# Side-chain swaps in a nanobody against a nuclear transport factor 2 family protein

The target was a nuclear transport factor 2 family protein from an Acidimicrobiia bacterium.

Target sequence: MAAHVSDDFSNEHTSALGSPSRGKAAYQERLADFLATFSGLTYEAADIIVEGDRAVAAYVMRARVDGTPIEIQGIMRLTIRGGLIERRVDYFDSLTFLRQTGQA

Starting nanobody, numbered sequentially along the chain: QVQLQESGGGLVQAGGSLRLSCAVSGIRVSLALVYWYRQAPGKQRELVAIIHVRGGLKYADSAKGRFTISRDNTKNTVYLQMDNLKPEDTAVYYCNANLMFTDYWGQGTQVTVSS

The two are predicted to dock like this:
């Protein structure tokens, strides 16, 4: 995923507590720690809608966190420029994640 | 609910030390990318230190050799040990945890270094 983003890529998460990432390097750093948190991470696309330079993918994310299985439904909205992802906005319920991992 | 509570700030003379704590509830700090930031009056917030999920550490140039970030998973707490403090370290210090690309912020703790 990171290899397909532009240099001024922004990544936004629309949960109440999410914040944007600016630039490919910042995204790569957060992605590395994200991947270190999860084992067996898979994304299954339930629906994909493409219009011009924009795409929306509805997905189910599955993984394990410290052996506990999780299943998160979400949507990512992508803006593509010059064959690269310029902007990614993720929509998912972070409370669902916390509840499934026994944190909330 | 998720809360980050900074403590350990205060007034200290130049050359002194402080240990900041970021007590975390509602998420497991061992699963999060944790930062310390600071913001001085009239300046932009700047990164001070990072502790990665796997334990890797990174420091801003201004902090290298003087500050140490650490994590205690049993207390669900992240620390910033600040040694050889200088007046230019005066700022509000914030902890920030990123988990599942979601940021959680503390309210900040004031550090004031007098000459």
């Amino acid at each position: 995923m990171a290899a397909h983003v532009s240099d001024d890529f922004s990544n936004e998460h629309t949960s109440a507590l999410g914040s944007p990432s600016r630039g490919k390097a910042a995204y790569q750093e957060r992605l590395a720690d994200f991947l270190a948190t999860f084992s067996g991470l898979t994304y299954e696309a339930a629906d994909i809608i493409v219009e011009g330079d924009r795409a929306v993918a509805a997905y189910v994310m599955r993984a394990r966190v410290d052996g506990t299985p999780i299943e998160i439904q979400g949507i990512m909205r992508l803006t593509i420029r010059g064959g690269l992802i310029e902007r990614r906005v993720d929509y998912f319920d972070s409370l669902t994640f916390l509840r499934q991992t026994g944190q909330a | 609910q998720v809360q980050l509570q900074e403590s350990g700030g205060g007034l200290v003379q130049a050359g002194g030390s402080l240990r900041l704590s970021c007590a975390v509830s509602g998420i497991r700090v061992s699963l999060a990318l944790v930062y310390w930031y600071r913001q001085a009056p009239g300046k932009q917030r700047e990164l001070v230190a990072i502790i990665h999920v796997r334990g890797g550490l990174k420091y801003a140039d201004s902090a290298k050799g003087r500050f140490t970030i650490s994590r205690d998973n049993t207390k669900n707490t992240v620390y910033l040990q600040m040694d050889n403090l200088k007046p230019e370290d005066t700022a509000v210090y914030y902890c920030n945890a990123n988990l599942m690309f979601t940021d959680y912020w503390g309210q900040g703790t004031q550090v004031t270094v007098s000459s």

All structures and effects on binding described here were computed, with each outcome reflecting how a model judged the interface rather than a measurement.

## Round 1: L31I

The nanobody's Leu31, in CDR1, rested against target Thr37 and Val65 and hydrogen-bonded to Thr37 through its backbone. With isoleucine there, predicted binding was far weaker than for the starting design, and the model found no reliable pose. Isoleucine has the same size as leucine but branches closer to the backbone, which may have crowded that hydrogen bond.

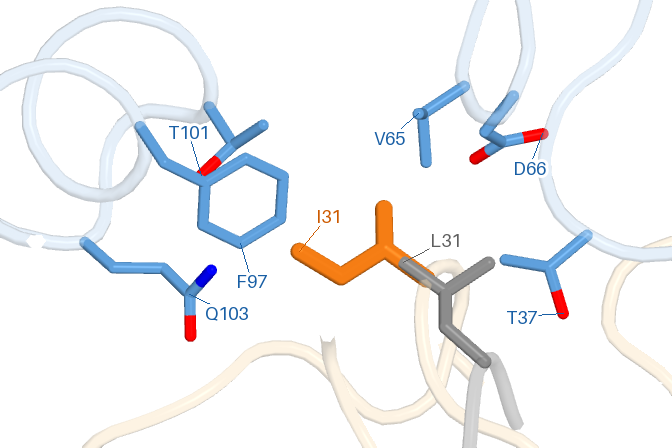
L31I beside target Thr37, Val65 and Asp66, with the old side chain gray, the new one orange and target residues blue. Each close-up shows one of several predicted models, with close polar atoms joined by dashes; the text goes by what most predictions agree on, which may be fewer bonds.

## Round 2: L33H

Leu33, also in the nanobody's CDR1, lay against target Arg30 and Asp33. Swapping it for histidine lowered predicted affinity and left the docking uncertain. A rigid, polar ring may have fitted poorly in the space beside these charged residues.

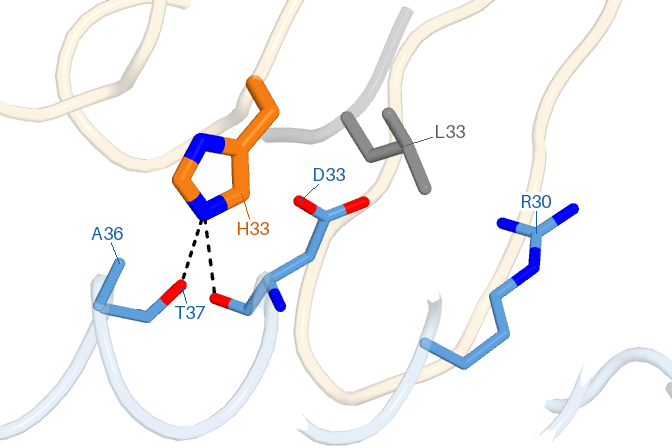
L33H near target Arg30, Asp33, Ala36 and Thr37.

## Round 3: R28S + R54Y + F101E

In the nanobody, Arg28 formed a salt bridge with target Asp66 and hydrogen bonds with Thr101 and Gln103, while Arg54 in CDR2 touched target Ala36. Phe101 in CDR3 sat among target His13, Tyr27, Arg30, Leu31 and Phe34.

Predicted affinity fell sharply, and no dependable pose emerged. Placing a charged glutamate in a largely hydrophobic pocket was a plausible cause, but the swaps were not tested separately.

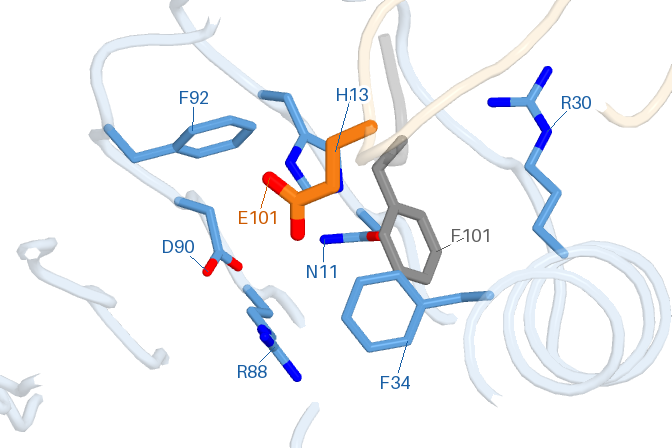
F101E near target His13, Arg30 and Phe34, with the variant overlaid on the earlier design's pose.

## Round 4: I27L

The nanobody's Ile27, in CDR1, made a nonpolar contact with target Leu98. The leucine variant had weaker predicted binding and could not be placed with confidence. Since both side chains are hydrophobic, the difference probably lay in shape, although the contacts did not explain it.

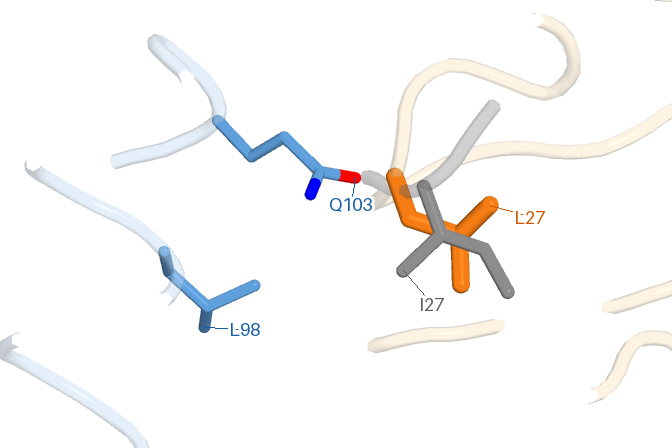
I27L near target Leu98 and Gln103.

## Round 5: G26F + Y35P + V53F

The nanobody's Gly26 only grazed target Leu98, Gln103 and Ala104, and its Tyr35 brushed target Arg30. Val53 in CDR2 leaned on target Asp33 and Ala36, with a backbone hydrogen bond to Asp33.

Together, the swaps made predicted binding much weaker, with no trustworthy pose. Proline could have disturbed the strand at the end of CDR1, or either phenylalanine could have been too bulky.

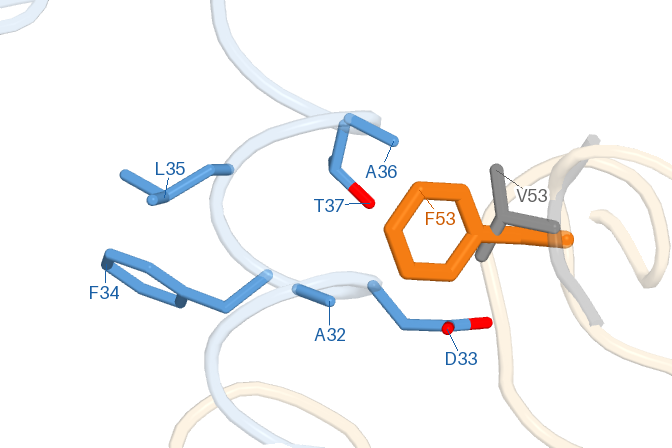
V53F near target Asp33, Ala36 and Thr37, with the variant superimposed on the earlier design's pose.

## Round 6: G26E + L31F + L99S

On the nanobody, Gly26 lay at the fringe of the interface, Leu31 met target Thr37 and Val65, and Leu99 in CDR3 pressed against target Phe97. Predicted affinity fell, and the binding arrangement was unresolved. Serine would offer Phe97 little nonpolar surface, and phenylalanine might not fit leucine's place, but no single swap could be blamed. The starting nanobody remained the working design.

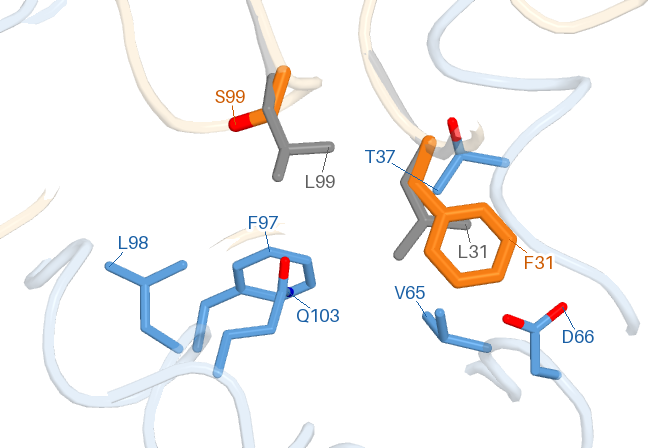
L31F and L99S near target Thr37, Val65 and Phe97, with the variant laid over the earlier design's pose.

## Round 7: S30R

Ser30 in the nanobody's CDR1 had no consistent contact with the target. With arginine in its place, predicted binding was stronger, and S30R entered the working design.

The new side chain formed a salt bridge with target Asp66, and the nanobody's Gly26 gained a backbone hydrogen bond with target Ala104. Arginine's length and positive charge probably let an idle position reach the acidic loop residue without sacrificing an existing contact.

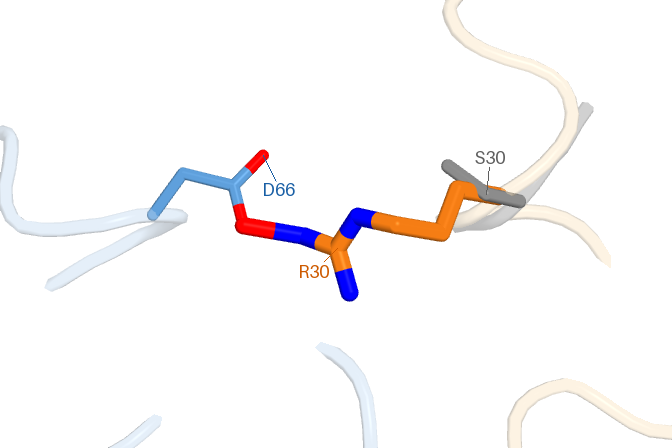
S30R and target Asp66.

## Round 8: R28Y

The nanobody's Arg28 still paired with target Asp66, hydrogen-bonded to the backbone of Thr101, and both touched and hydrogen-bonded to Gln103. Tyrosine left predicted affinity essentially unchanged, so the working design kept arginine.

Tyr28 lost the salt bridge but lay along target Gly102 and Gln103, bonding to the Gly102 backbone and preserving its own backbone bond to Gln103. These contacts may have compensated, especially with the nanobody's Arg30 available to pair with Asp66.

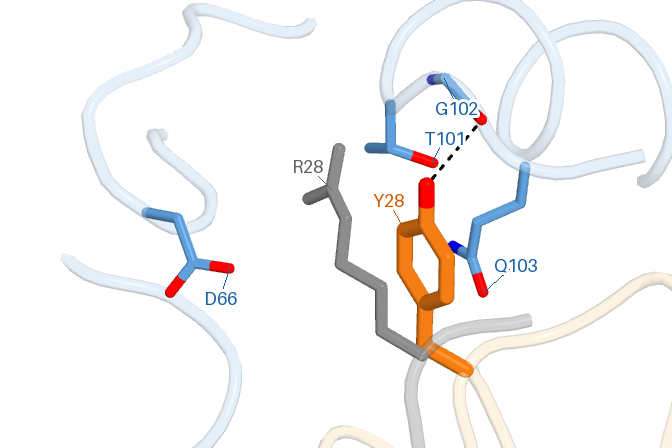
R28Y near target Asp66, Thr101, Gly102 and Gln103.

## Round 9: R28E

This swap reversed the charge of the nanobody's Arg28, a partner of target Asp66. Predicted binding was far weaker than for the working design, and the model settled on no clear pose. Tyrosine had shown that the salt bridge was dispensable, so repulsion between glutamate and Asp66 was the likelier explanation.

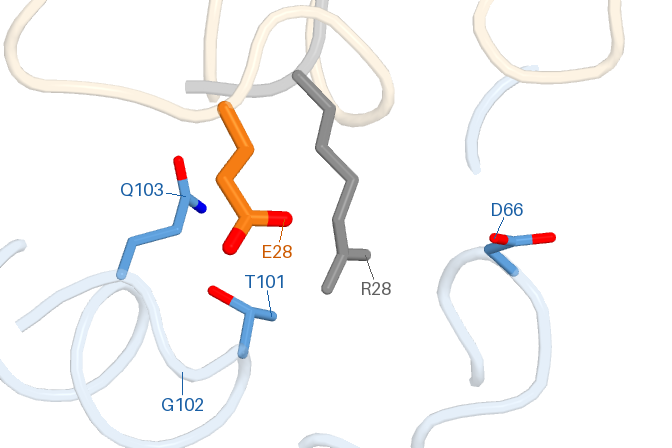
R28E near target Asp66, Thr101, Gly102 and Gln103.

## Round 10: L31V

Valine replaced the nanobody's Leu31 at its contact with target Thr37 and Val65. The result was a steep fall in predicted affinity and an unreliable pose. Valine is shorter than leucine and, like isoleucine, branches next to the backbone. The two results suggested that this site needed leucine's particular shape as well as its hydrophobicity.

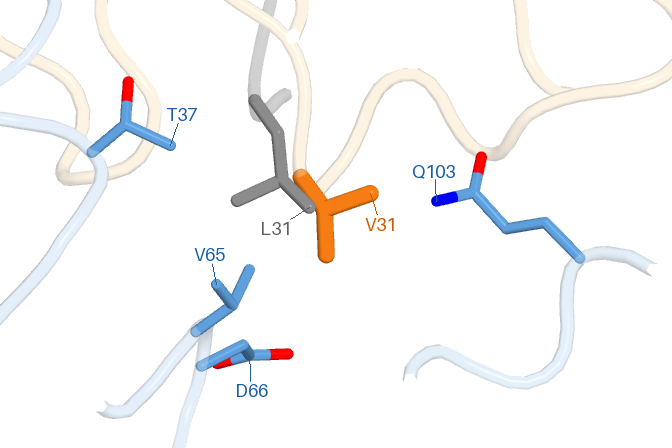
L31V near target Thr37, Val65, Asp66 and Gln103.

## Round 11: I27Y + L31P + F101I

In the working design, Ile27 touched target Leu98, and Leu31 met target Thr37 and Val65. The nanobody's Phe101 nestled against target His13, Arg30, Leu31 and Phe34, with a backbone bond to Ser19.

Predicted binding weakened greatly, and the complex had no convincing pose. Proline lacks a backbone amide hydrogen and restricts the loop, while isoleucine offers less surface than an aromatic ring. Either could have contributed, as could the bulk of tyrosine.

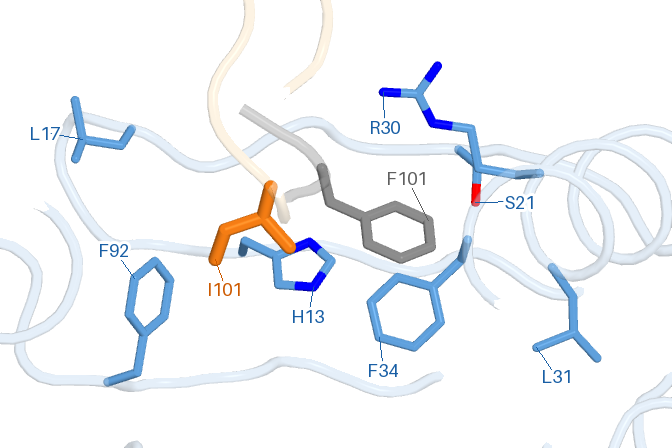
F101I among target His13, Arg30, Leu31 and Phe34.

## Round 12: R28H

Histidine took the place of the nanobody's Arg28, next to target Asp66, Thr101 and Gln103. Predicted affinity held about level, and the swap was not carried forward. His28 retained only the packing and backbone hydrogen bond with Gln103. This suggested that a neutral ring lying against the target's tail was sufficient here.

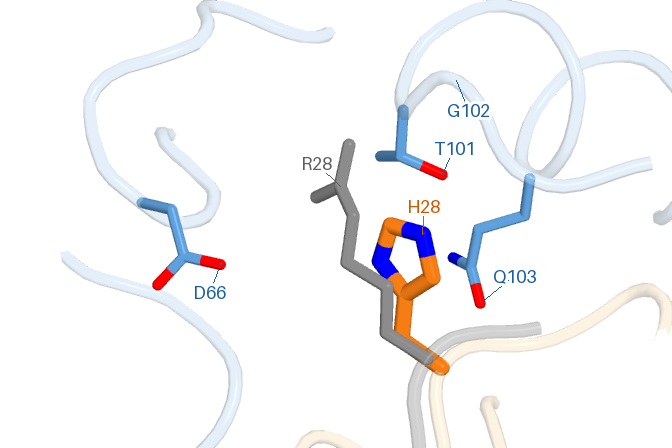
R28H near target Asp66, Thr101, Gly102 and Gln103.

## Round 13: M100Y

Met100 in the nanobody's CDR3 reached into a hydrophobic pocket lined by target Phe34, Phe38, Met61, Phe92 and Phe97. Predicted affinity rose with tyrosine, and M100Y joined S30R in the working design.

Tyr100 touched the same residues, while the nanobody's Leu31 picked up a contact with target Asp66. With the pocket partners unchanged, the gain probably came from fit: a broad, rigid ring could fill a phenylalanine-rich cavity better than flexible methionine.

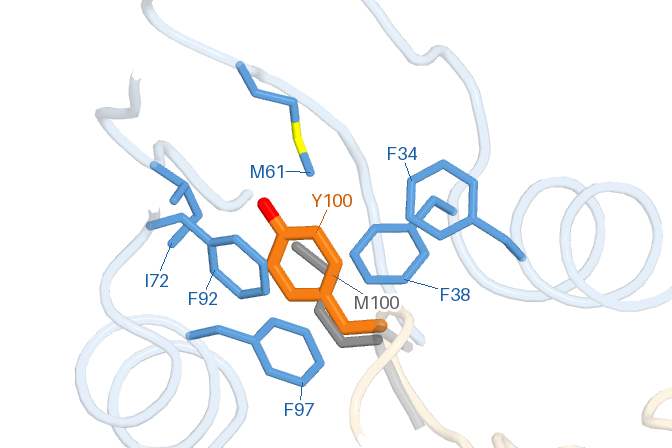
M100Y among target Phe34, Phe38, Met61, Ile72, Phe92 and Phe97.

## Round 14: R28Y + L33G + F101W

The nanobody's Arg28 engaged target Asp66, Thr101 and Gln103, and its Leu33 lay on target Arg30 and Asp33. Its Phe101 contacted target His13, Tyr27, Arg30, Leu31 and Phe34. The combination gave stronger predicted binding, and all three swaps passed into the working design.

Tyr28 again lay along target Gly102 and Gln103, Gly33 only skimmed target Asp33, and Trp101 kept the old pocket partners except His13. The nanobody's Tyr35 settled against target Glu29 and Arg30, and its Ile50 against Glu29. Lost were its Gly26 bond to target Ala104, its Leu31 contact with Asp66 and its Tyr35 bond to Arg22.

Tryptophan may have filled the pocket more fully, and glycine may have let neighboring residues approach the target helix. R28Y alone had been neutral in an earlier background, but neither of the other swaps was isolated.

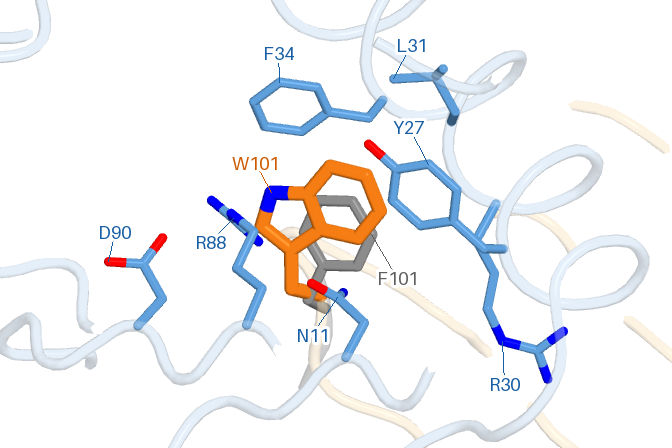
F101W among target Tyr27, Arg30, Leu31 and Phe34.

## Round 15: Y35P + K58R + D103Y

The nanobody's Tyr35 rested on target Glu29 and Arg30, and Lys58 in CDR2 formed a salt bridge with Glu29. Asp103 in CDR3 paired with target Arg30 and made a backbone bond with Ser19. Predicted affinity dropped far below that of the working design.

Arg58 preserved its salt bridge, but Pro35 had no stable contact, and Tyr103 merely lay against Ser19 and Arg30. The nanobody's Asn98 and Trp101 gained hydrogen bonds, while Ile50 lost its contact with Glu29 and Asn96 its bond to Arg30. Losing Arg30's acidic partner and putting proline in a strand were both plausible causes.

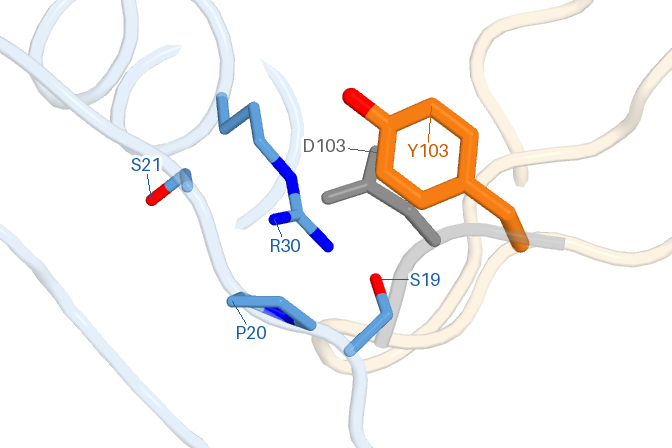
D103Y near target Ser19, Pro20, Ser21 and Arg30.

## Round 16: Y100N

In the working design, Tyr100 contacted target Phe34, Phe38, Met61, Ile72, Phe92 and Phe97. Asparagine made predicted binding weaker and was not kept. It reached only Phe38, Phe92 and Phe97, although the nanobody's Thr102 gained a hydrogen bond to target Ser94. A small polar amide probably left underfilled a pocket that methionine, and especially tyrosine, had suited.

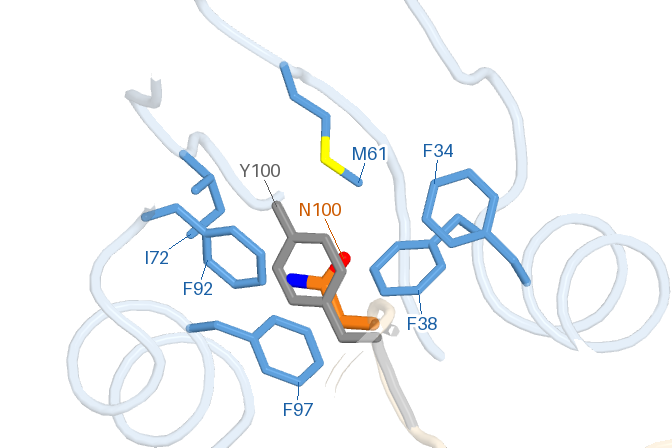
Y100N among target Phe34, Phe38, Met61, Ile72, Phe92 and Phe97.

## Round 17: N98Q

Asn98 in the nanobody's CDR3 sat against target Arg30, and the swap lengthened it by a methylene group. Predicted affinity fell substantially, leaving the working design as it was.

Gln98 added a hydrogen bond to the Arg30 backbone, but the whole nanobody shifted. Its Tyr35 bonded to target Asp33 and its Tyr100 met Thr37 and Val65, while its Tyr28 lost the bonds to Gly102 and Gln103. The longer side chain apparently gained a local bond at the expense of the wider fit.

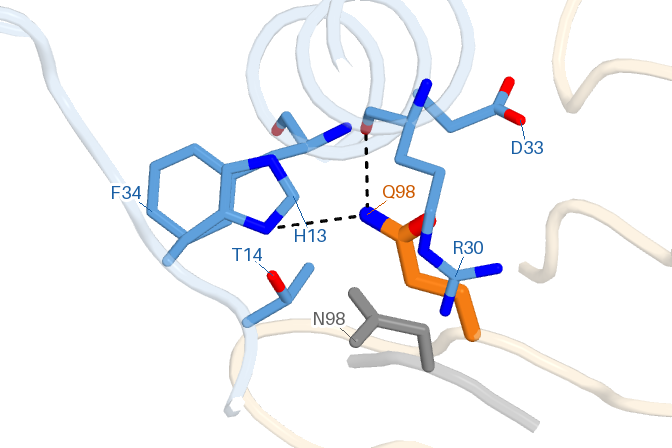
N98Q near target His13, Arg30, Asp33 and Phe34.

## The final design

The best design overall came from round 14 and carried R28Y + S30R + L33G + M100Y + F101W. Its predicted binding was far stronger than that of the starting nanobody, and its interface was modelled with confidence.

Final sequence: QVQLQESGGGLVQAGGSLRLSCAVSGIYVRLAGVYWYRQAPGKQRELVAIIHVRGGLKYADSAKGRFTISRDNTKNTVYLQMDNLKPEDTAVYYCNANLYWTDYWGQGTQVTVSS

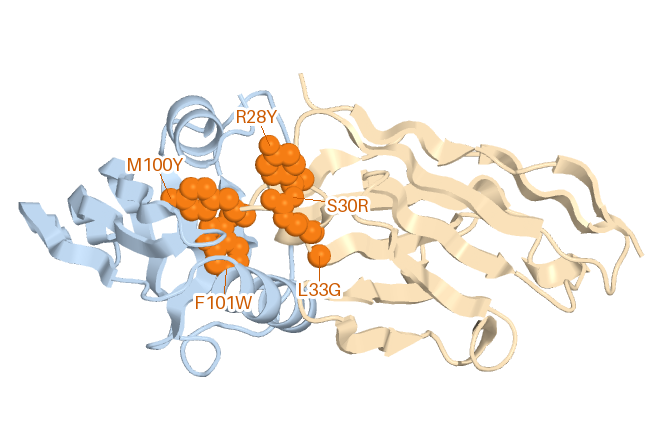
The whole final complex, with the target pale blue, the nanobody pale orange and side chains differing from the start shown as orange spheres.

## What this target wanted from a binder

The predictions favored large aromatic side chains at the center of CDR3. Tyrosine at nanobody position 100 suited the pocket around target Phe34, Phe38, Phe92 and Phe97. Tryptophan at 101 lay against target Tyr27, Arg30, Leu31 and Phe34, though its benefit was seen only in combination.

In CDR1, they favored arginine at 30 to pair with target Asp66, leucine at 31 against Thr37 and Val65, and isoleucine at 27. Position 28 accepted arginine, tyrosine or histidine, and glycine at 33 worked as part of a combination.

Along the target's charged helix, the best model kept the nanobody's Asp103 and compact Asn98 beside Arg30, Tyr35 and Lys58 beside Glu29, and His52 and Val53 against Asp33.

The predictions argued against an acid at nanobody position 28, isoleucine or valine at 31, histidine at 33, a longer amide at 98 and a small polar residue at 100. Proline at 31 or 35 and nonaromatic residues at 101 also looked unfavorable, although they were tried only alongside other swaps.